The binder covers a largely hydrophobic surface on an EF-hand domain-containing protein from flowering plants (Mesangiospermae), where a methionine-rich helix leads through a loop into an exposed strand. It is an 81-residue minibinder with four helices and a short strand.

Target sequence: MSVEILDGATIVNFLEDEEAFNASICDRFAHLDSNNDGKLSYEEMLKELQGLRVMETHFGVDVETDPDELVQVYDSLFVQFDHDLNGTVDLEEFKAETKQMMLAMASGMGFLPVQMVLEEDSFLKKAVEWESAKLVASYSSYPN

Starting binder: SEEEPERAMYLAEQFAGGRFVGSFRYVYRMAKLIQAFAAGRNEDLEELAAYLRERIRLIRSPSMKRRAESLLRQVEERIRQ

Modelled complex:
Amino acid sequence: MSVEILDGATIVNFLEDEEAFNASICDRFAHLDSNNDGKLSYEEMLKELQGLRVMETHFGVDVETDPDELVQVYDSLFVQFDHDLNGTVDLEEFKAETKQMMLAMASGMGFLPVQMVLEEDSFLKKAVEWESAKLVASYSSYPN
Amino acid sequence: SEEEPERAMYLAEQFAGGRFVGSFRYVYRMAKLIQAFAAGRNEDLEELAAYLRERIRLIRSPSMKRRAESLLRQVEERIRQ
């Protein structure tokens, strides 16, 4: 866990590096796909989503959400990922929806940097690390 | 659609493994104020200027810092009009 400074370009540029983004997606999907069948069940996705504090941060006032309402939110999130409505999420569905969520986040942040507390294995942490690696590789255009 | 970025920031804050220091709602609102300013609207200019002053202190890139400082000067000038 670390405090990082990033902006929307950090996210967009990571997503546009198809090789780096695909690697992060495949790594996360494999971690979640506990039975290695190439699909994420509702239960596997729910375990990931239950680690989210979406409702607490969404309200911003530490209001506990009705448990039934939380189930509806998680169900709607799973349906977003499950494009063909077959009850599972495959790698391409997972990639497509993850990309859309991150693009929407980048759009909402604007051009100014933000400070975020990032989990070590998160998509955002990988994006920050990718940006740092690109800066080192392009040393001749080093800032200042 | 207009709530999509805000909801996405909420979900991404947890799903992508990060939390905004402060409020994601405030970050989103300030991004919208910058867009409004660029479109010629004079909404909440004093608050936008205060936000820019705060965030400039976080910028490590000299070129990005100059960009943010230029924006702040433009906002301050419009306040004085």

Every structure and outcome here reflects a computed view of the interface, and none comes from an experiment. Each trial alters the working design, meaning the best so far, and residues belong to the binder unless marked as the target's.

R25 in helix 2 has no steady partner, while R55 in helix 3 grazes target P113, V114 and Q115. Is R25→I/R55→H likely to hurt the interaction? Yes, it is predicted to hurt badly. The binder can no longer be placed reliably, so no contacts show which arginine is missed.

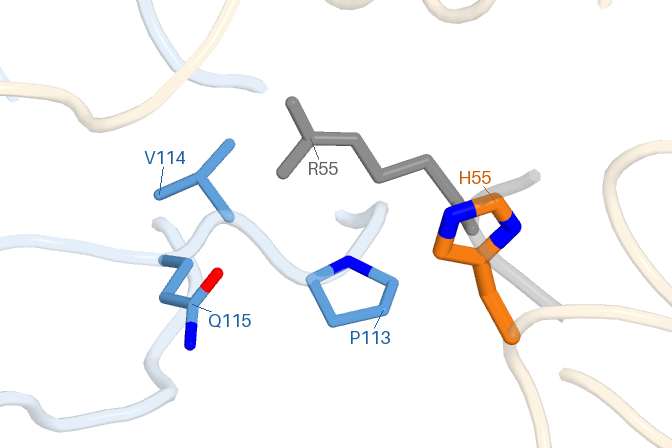
R55→H beside target P113, V114 and Q115, with the old side chain gray, the new one orange and target residues blue. Dashes in these pictures mark polar contacts in a single prediction; only those that persist from model to model count as bonds in the text.

In helix 1, Y10 rests on target H58 and A16 on target L124. Is Y10→M/A16→F likely to strengthen binding? No, predicted binding weakens, and the binder's position becomes uncertain. Phenylalanine may be too large for the alanine's space, though losing the tyrosine could also matter.

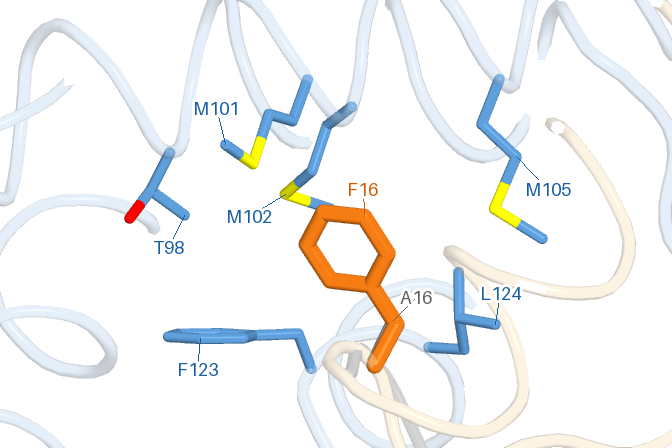
A16→F among target M101, M105, F123 and L124.

I34 in helix 2 lies against target F111 and L112, and R55 skims the stretch just beyond them. How does binding shift, if at all, with I34→L/R55→W? It shifts sharply downward in the prediction, and no convincing complex forms. Either leucine's different branching or tryptophan's bulk might fit this loop poorly.

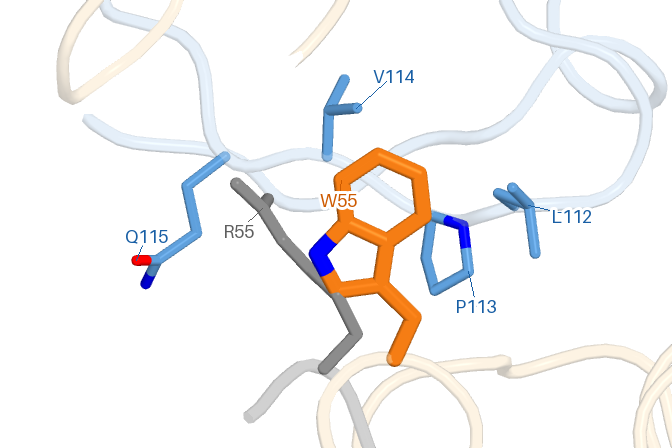
R55→W alongside target L112 through Q115.

E4 in helix 1 makes no lasting contact, and L52 in helix 3 presses on target L112. Does E4→Q/L52→M weaken or strengthen binding? Neither; modelled binding is about steady. Q4 stays free and M52 only brushes target L112. R55 settles on target P113, while F20 and L58 each lose a contact. Both changes seem tolerable, but neither is kept.

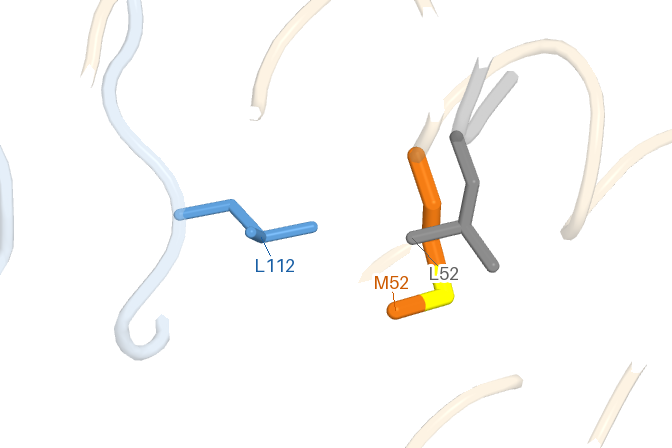
L52→M next to target L112.

A12 in helix 1 touches target M105. R19, in the strand, shares a backbone hydrogen bond with target V117 and sits near the like-charged target R53. Is binding preserved with A12→V/R19→S? No, it is predicted to fall steeply, leaving no dependable arrangement. Any relief of charge repulsion may be outweighed by crowding from valine or a less stable strand with serine.

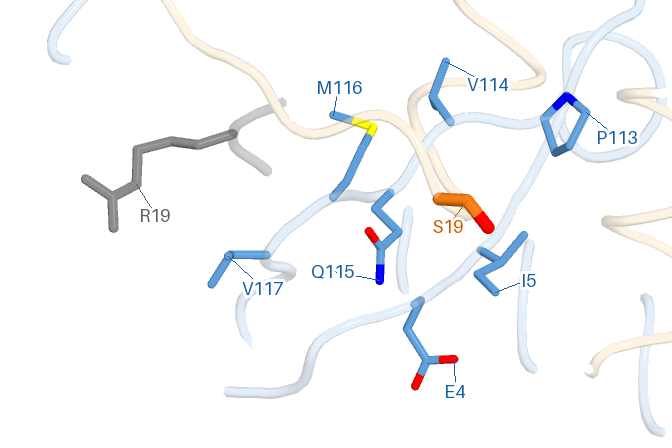
R19→S, overlaid on the earlier pose, near target Q115, M116 and V117.

Neither R25 nor Q35, both in helix 2, holds steadily to the target. Is R25→F/Q35→R likely to harm the interaction? Yes, the computed harm is large, and the binder finds no clear seat. The contacts do not explain this, although both trials that make position 25 hydrophobic fare badly.

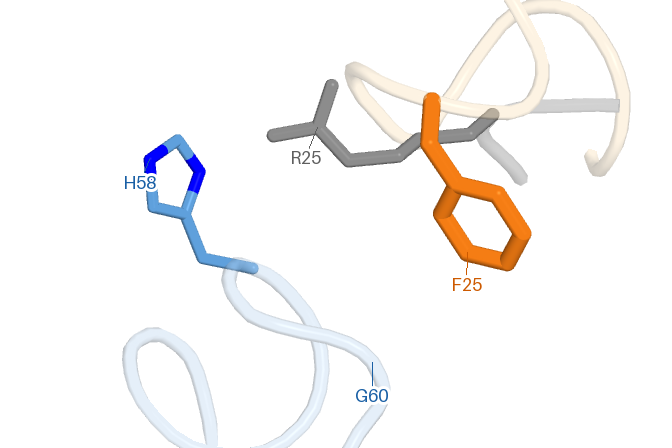
R25→F, overlaid on the earlier pose, with target H58 and G60.

Back in helix 1, Y10 meets target H58 and A12 meets target M105. Is Y10→I/A12→W likely to tighten binding? No, it is expected to loosen it, and no trustworthy placement emerges. Tryptophan may crowd the target helix, but the loss of Y10 again offers another explanation.

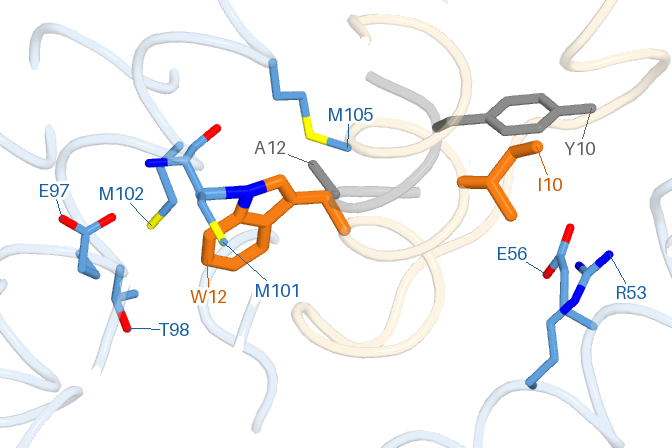
Y10→I/A12→W with target R53, E56, M101 and M105.

P5 in helix 1 has no regular partner, while Q14, farther along, leans on target V54. Which way, if any, does binding move with P5→R/Q14→E? Predicted binding moves far downward. The complex is too uncertain to read, but putting a charge beside a hydrophobic side chain could be costly.

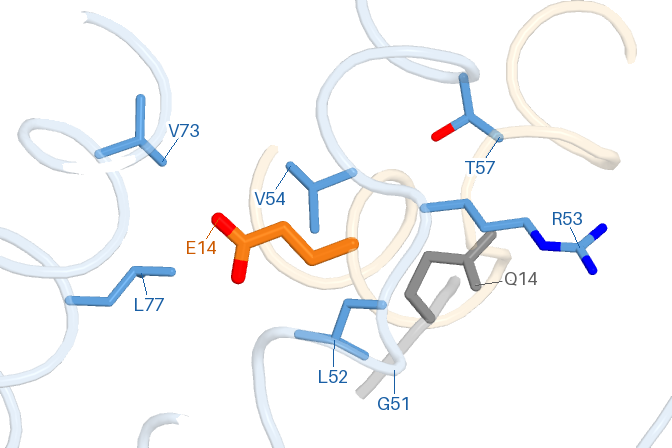
Q14→E, overlaid on the earlier pose, near target R53, V54, V73 and L77.

I34 still sits against target F111 and L112. Does I34→F weaken or strengthen binding? It strengthens predicted binding and enters the working design. The binder shifts: F34 meets target G110, M30 reaches target L112, and target P113 gains contact with L52 and a hydrogen bond from Y51 to its backbone. Some contacts with target G108 and M109 disappear. This lone change earns the credit, probably because the broad ring seats the binder better against the loop.

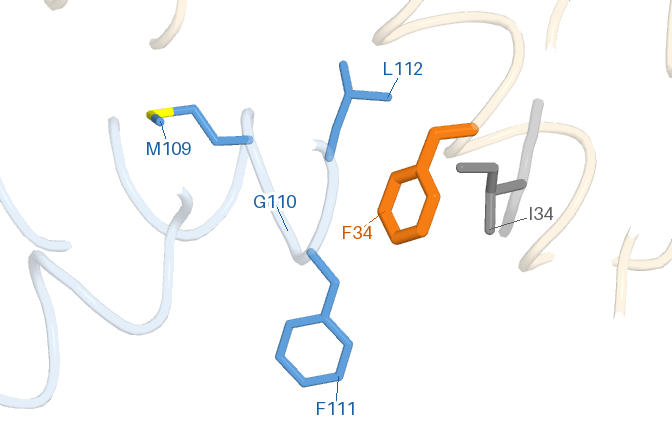
I34→F beside target M109, G110, F111 and L112.

A31 in helix 2 scarcely reaches target G108 and L112, and L71 in helix 4 contacts target F111. Is binding preserved with A31→M/L71→F? It is preserved and improved in the prediction, so both changes carry forward. M31 nestles against target M109 and L112, F71 stays on target F111, and A16 gains a backbone hydrogen bond with target L124. Methionine plausibly fills a gap while phenylalanine pairs ring with ring, though their shares cannot be separated.

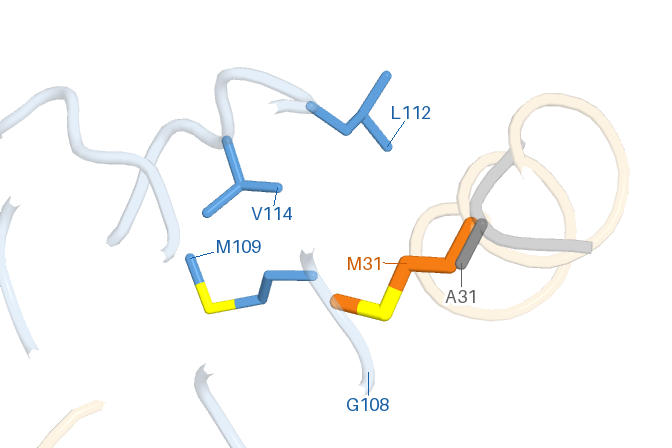
A31→M among target G108, M109, L112 and V114.

Q35 in helix 2 now hydrogen-bonds to the backbone of target G108. Is Q35→Y likely to hurt the interaction? Yes, the modelled interaction suffers. Y35 finds no steady partner, and the contacts of helix 1 rearrange. The rigid ring probably cannot put a hydrogen-bond donor where the flexible glutamine does.

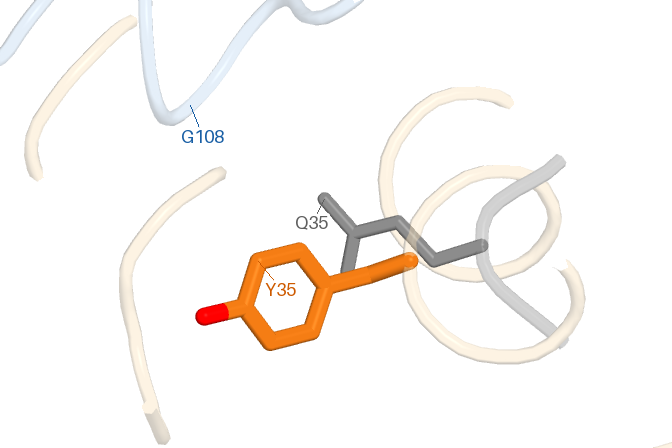
Q35→Y near target G108.

G18 in the strand lightly touches target M116, V117, L118 and L124, while F34 now rests on target F111 and L112. Is G18→A/F34→I likely to strengthen binding? No, computed binding is far weaker, with no reliable fit. Undoing the helpful phenylalanine probably contributes, and alanine's methyl group may also obstruct strand pairing.

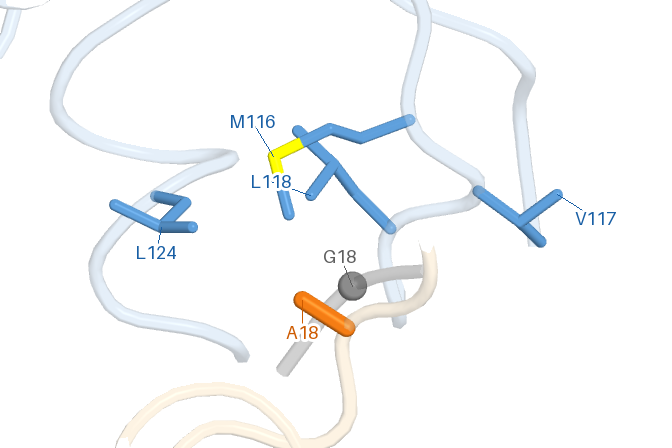
G18→A beside target M116, V117, L118 and L124.

E13 in helix 1 lies near target E56, another negative charge, and R55 contacts target I5 and P113. How does binding shift, if at all, with E13→I/R55→Q? It is predicted to shift upward, and the working design takes both changes. I13 lodges against target M105 and M116, Q55 retains target P113, and Q14 reaches target R53. Trading repulsion for hydrophobic contact is a likely reason, although neither change is tested alone.

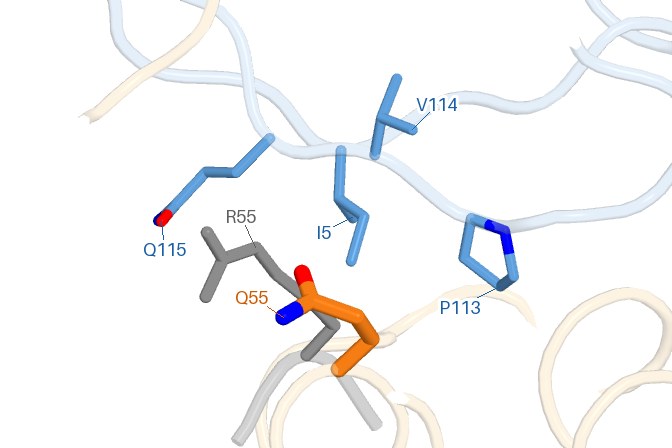
R55→Q with target I5, P113, V114 and Q115.

V27 in helix 2 touches target V114, while R67 in helix 4 forms a salt bridge with target D7 and lies along target F111. Does V27→A/R67→F weaken or strengthen binding? Neither; the prediction holds roughly level, and the working design stands. Both new residues lack steady contacts, and M31 loses target G108. The lost interactions, salt bridge included, may therefore contribute little.

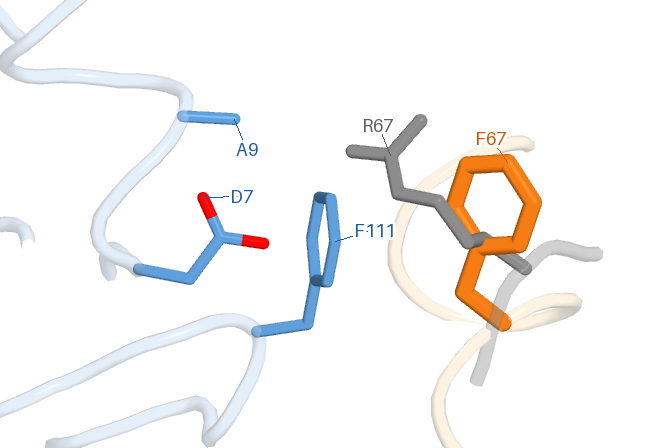
R67→F near target D7, A9 and F111.

In helix 3, L52 now just grazes target L112 and P113, as L58 does target I5 and Q115. Is binding preserved with L52→M/L58→Y? Yes, predicted binding is essentially preserved, and the changes are not adopted. M52 meets target L112, Y58 meets target Q115, and Q55 hydrogen-bonds to that same glutamine. These added contacts bring no clear benefit, perhaps because they are peripheral.

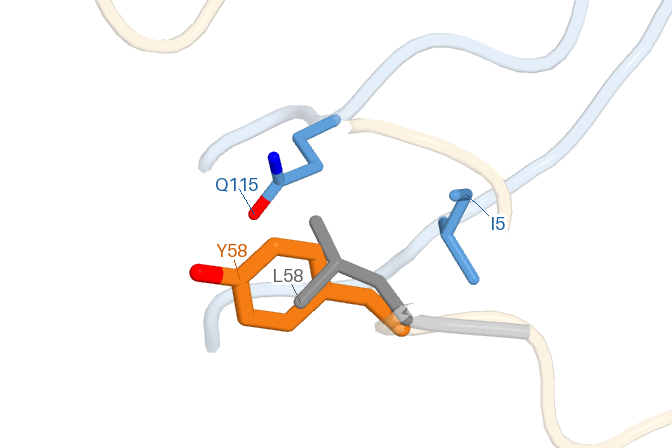
L58→Y beside target I5 and Q115.

A12 now sits against target M101, and G17, in the loop before the strand, shares a backbone hydrogen bond with target E119. Is A12→I/G17→N likely to hurt the interaction? Yes, it is expected to hurt. I12 touches target M101 and M105, while N17 keeps the backbone bond, hydrogen-bonds to target R28 and contacts target E119 and S122. However, A16 loses its backbone bonds to target F123 and L124, and Q14 no longer rests on target R53. The larger side chains may lever the end of helix 1 out of place.

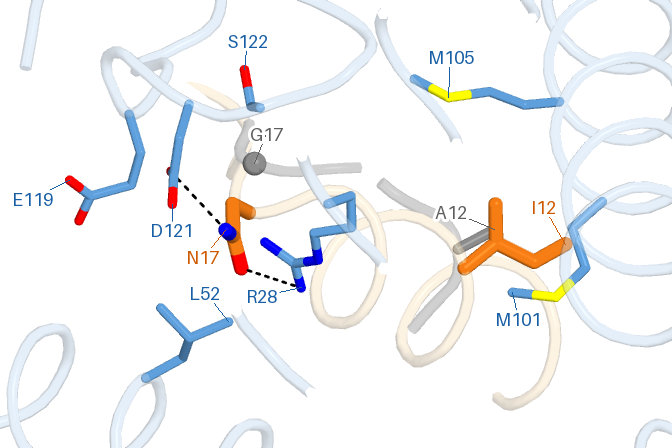
A12→I/G17→N with target R28, M101, M105, E119 and S122.

The best design overall carries E13→I/A31→M/I34→F/R55→Q/L71→F. It is predicted to bind far better than the start, and its interface is modelled with confidence.

Final binder: SEEEPERAMYLAIQFAGGRFVGSFRYVYRMMKLFQAFAAGRNEDLEELAAYLREQIRLIRSPSMKRRAESFLRQVEERIRQ

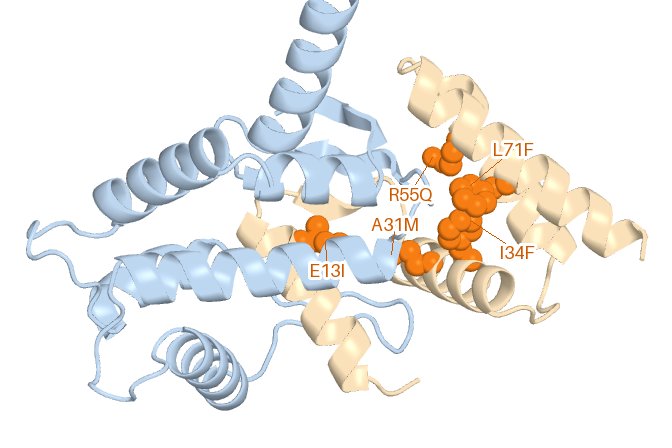
The whole final complex, with the target pale blue, the binder pale orange and side chains that differ from the start as orange spheres.

The predictions favor a binder that surrounds target M109, F111 and L112 with sizeable hydrophobic side chains. Phenylalanine at position 34 has the clearest support, and M31 and F71 help as a pair. They also favor hydrophobic I13 against target M105 and M116, tested together with Q55, and a glutamine at 35 that reaches the backbone of target G108.

The rest of the modelled interface centers on F15, never varied, which sits among target F81, F94, T98 and M101, and on backbone hydrogen bonds from A16, G17, R19 and V21. Small residues at 12, 16, 17 and 18 look safest, since every variant enlarging one does worse, though always alongside another change. With the same caution, the predictions argue against replacing Y10, a negative charge at 14, hydrophobic residues at 25 and rings at 55. Positions 27, 52, 58 and 67 appear more forgiving, and extra side-chain contacts seem a poor trade when they cost backbone hydrogen bonds.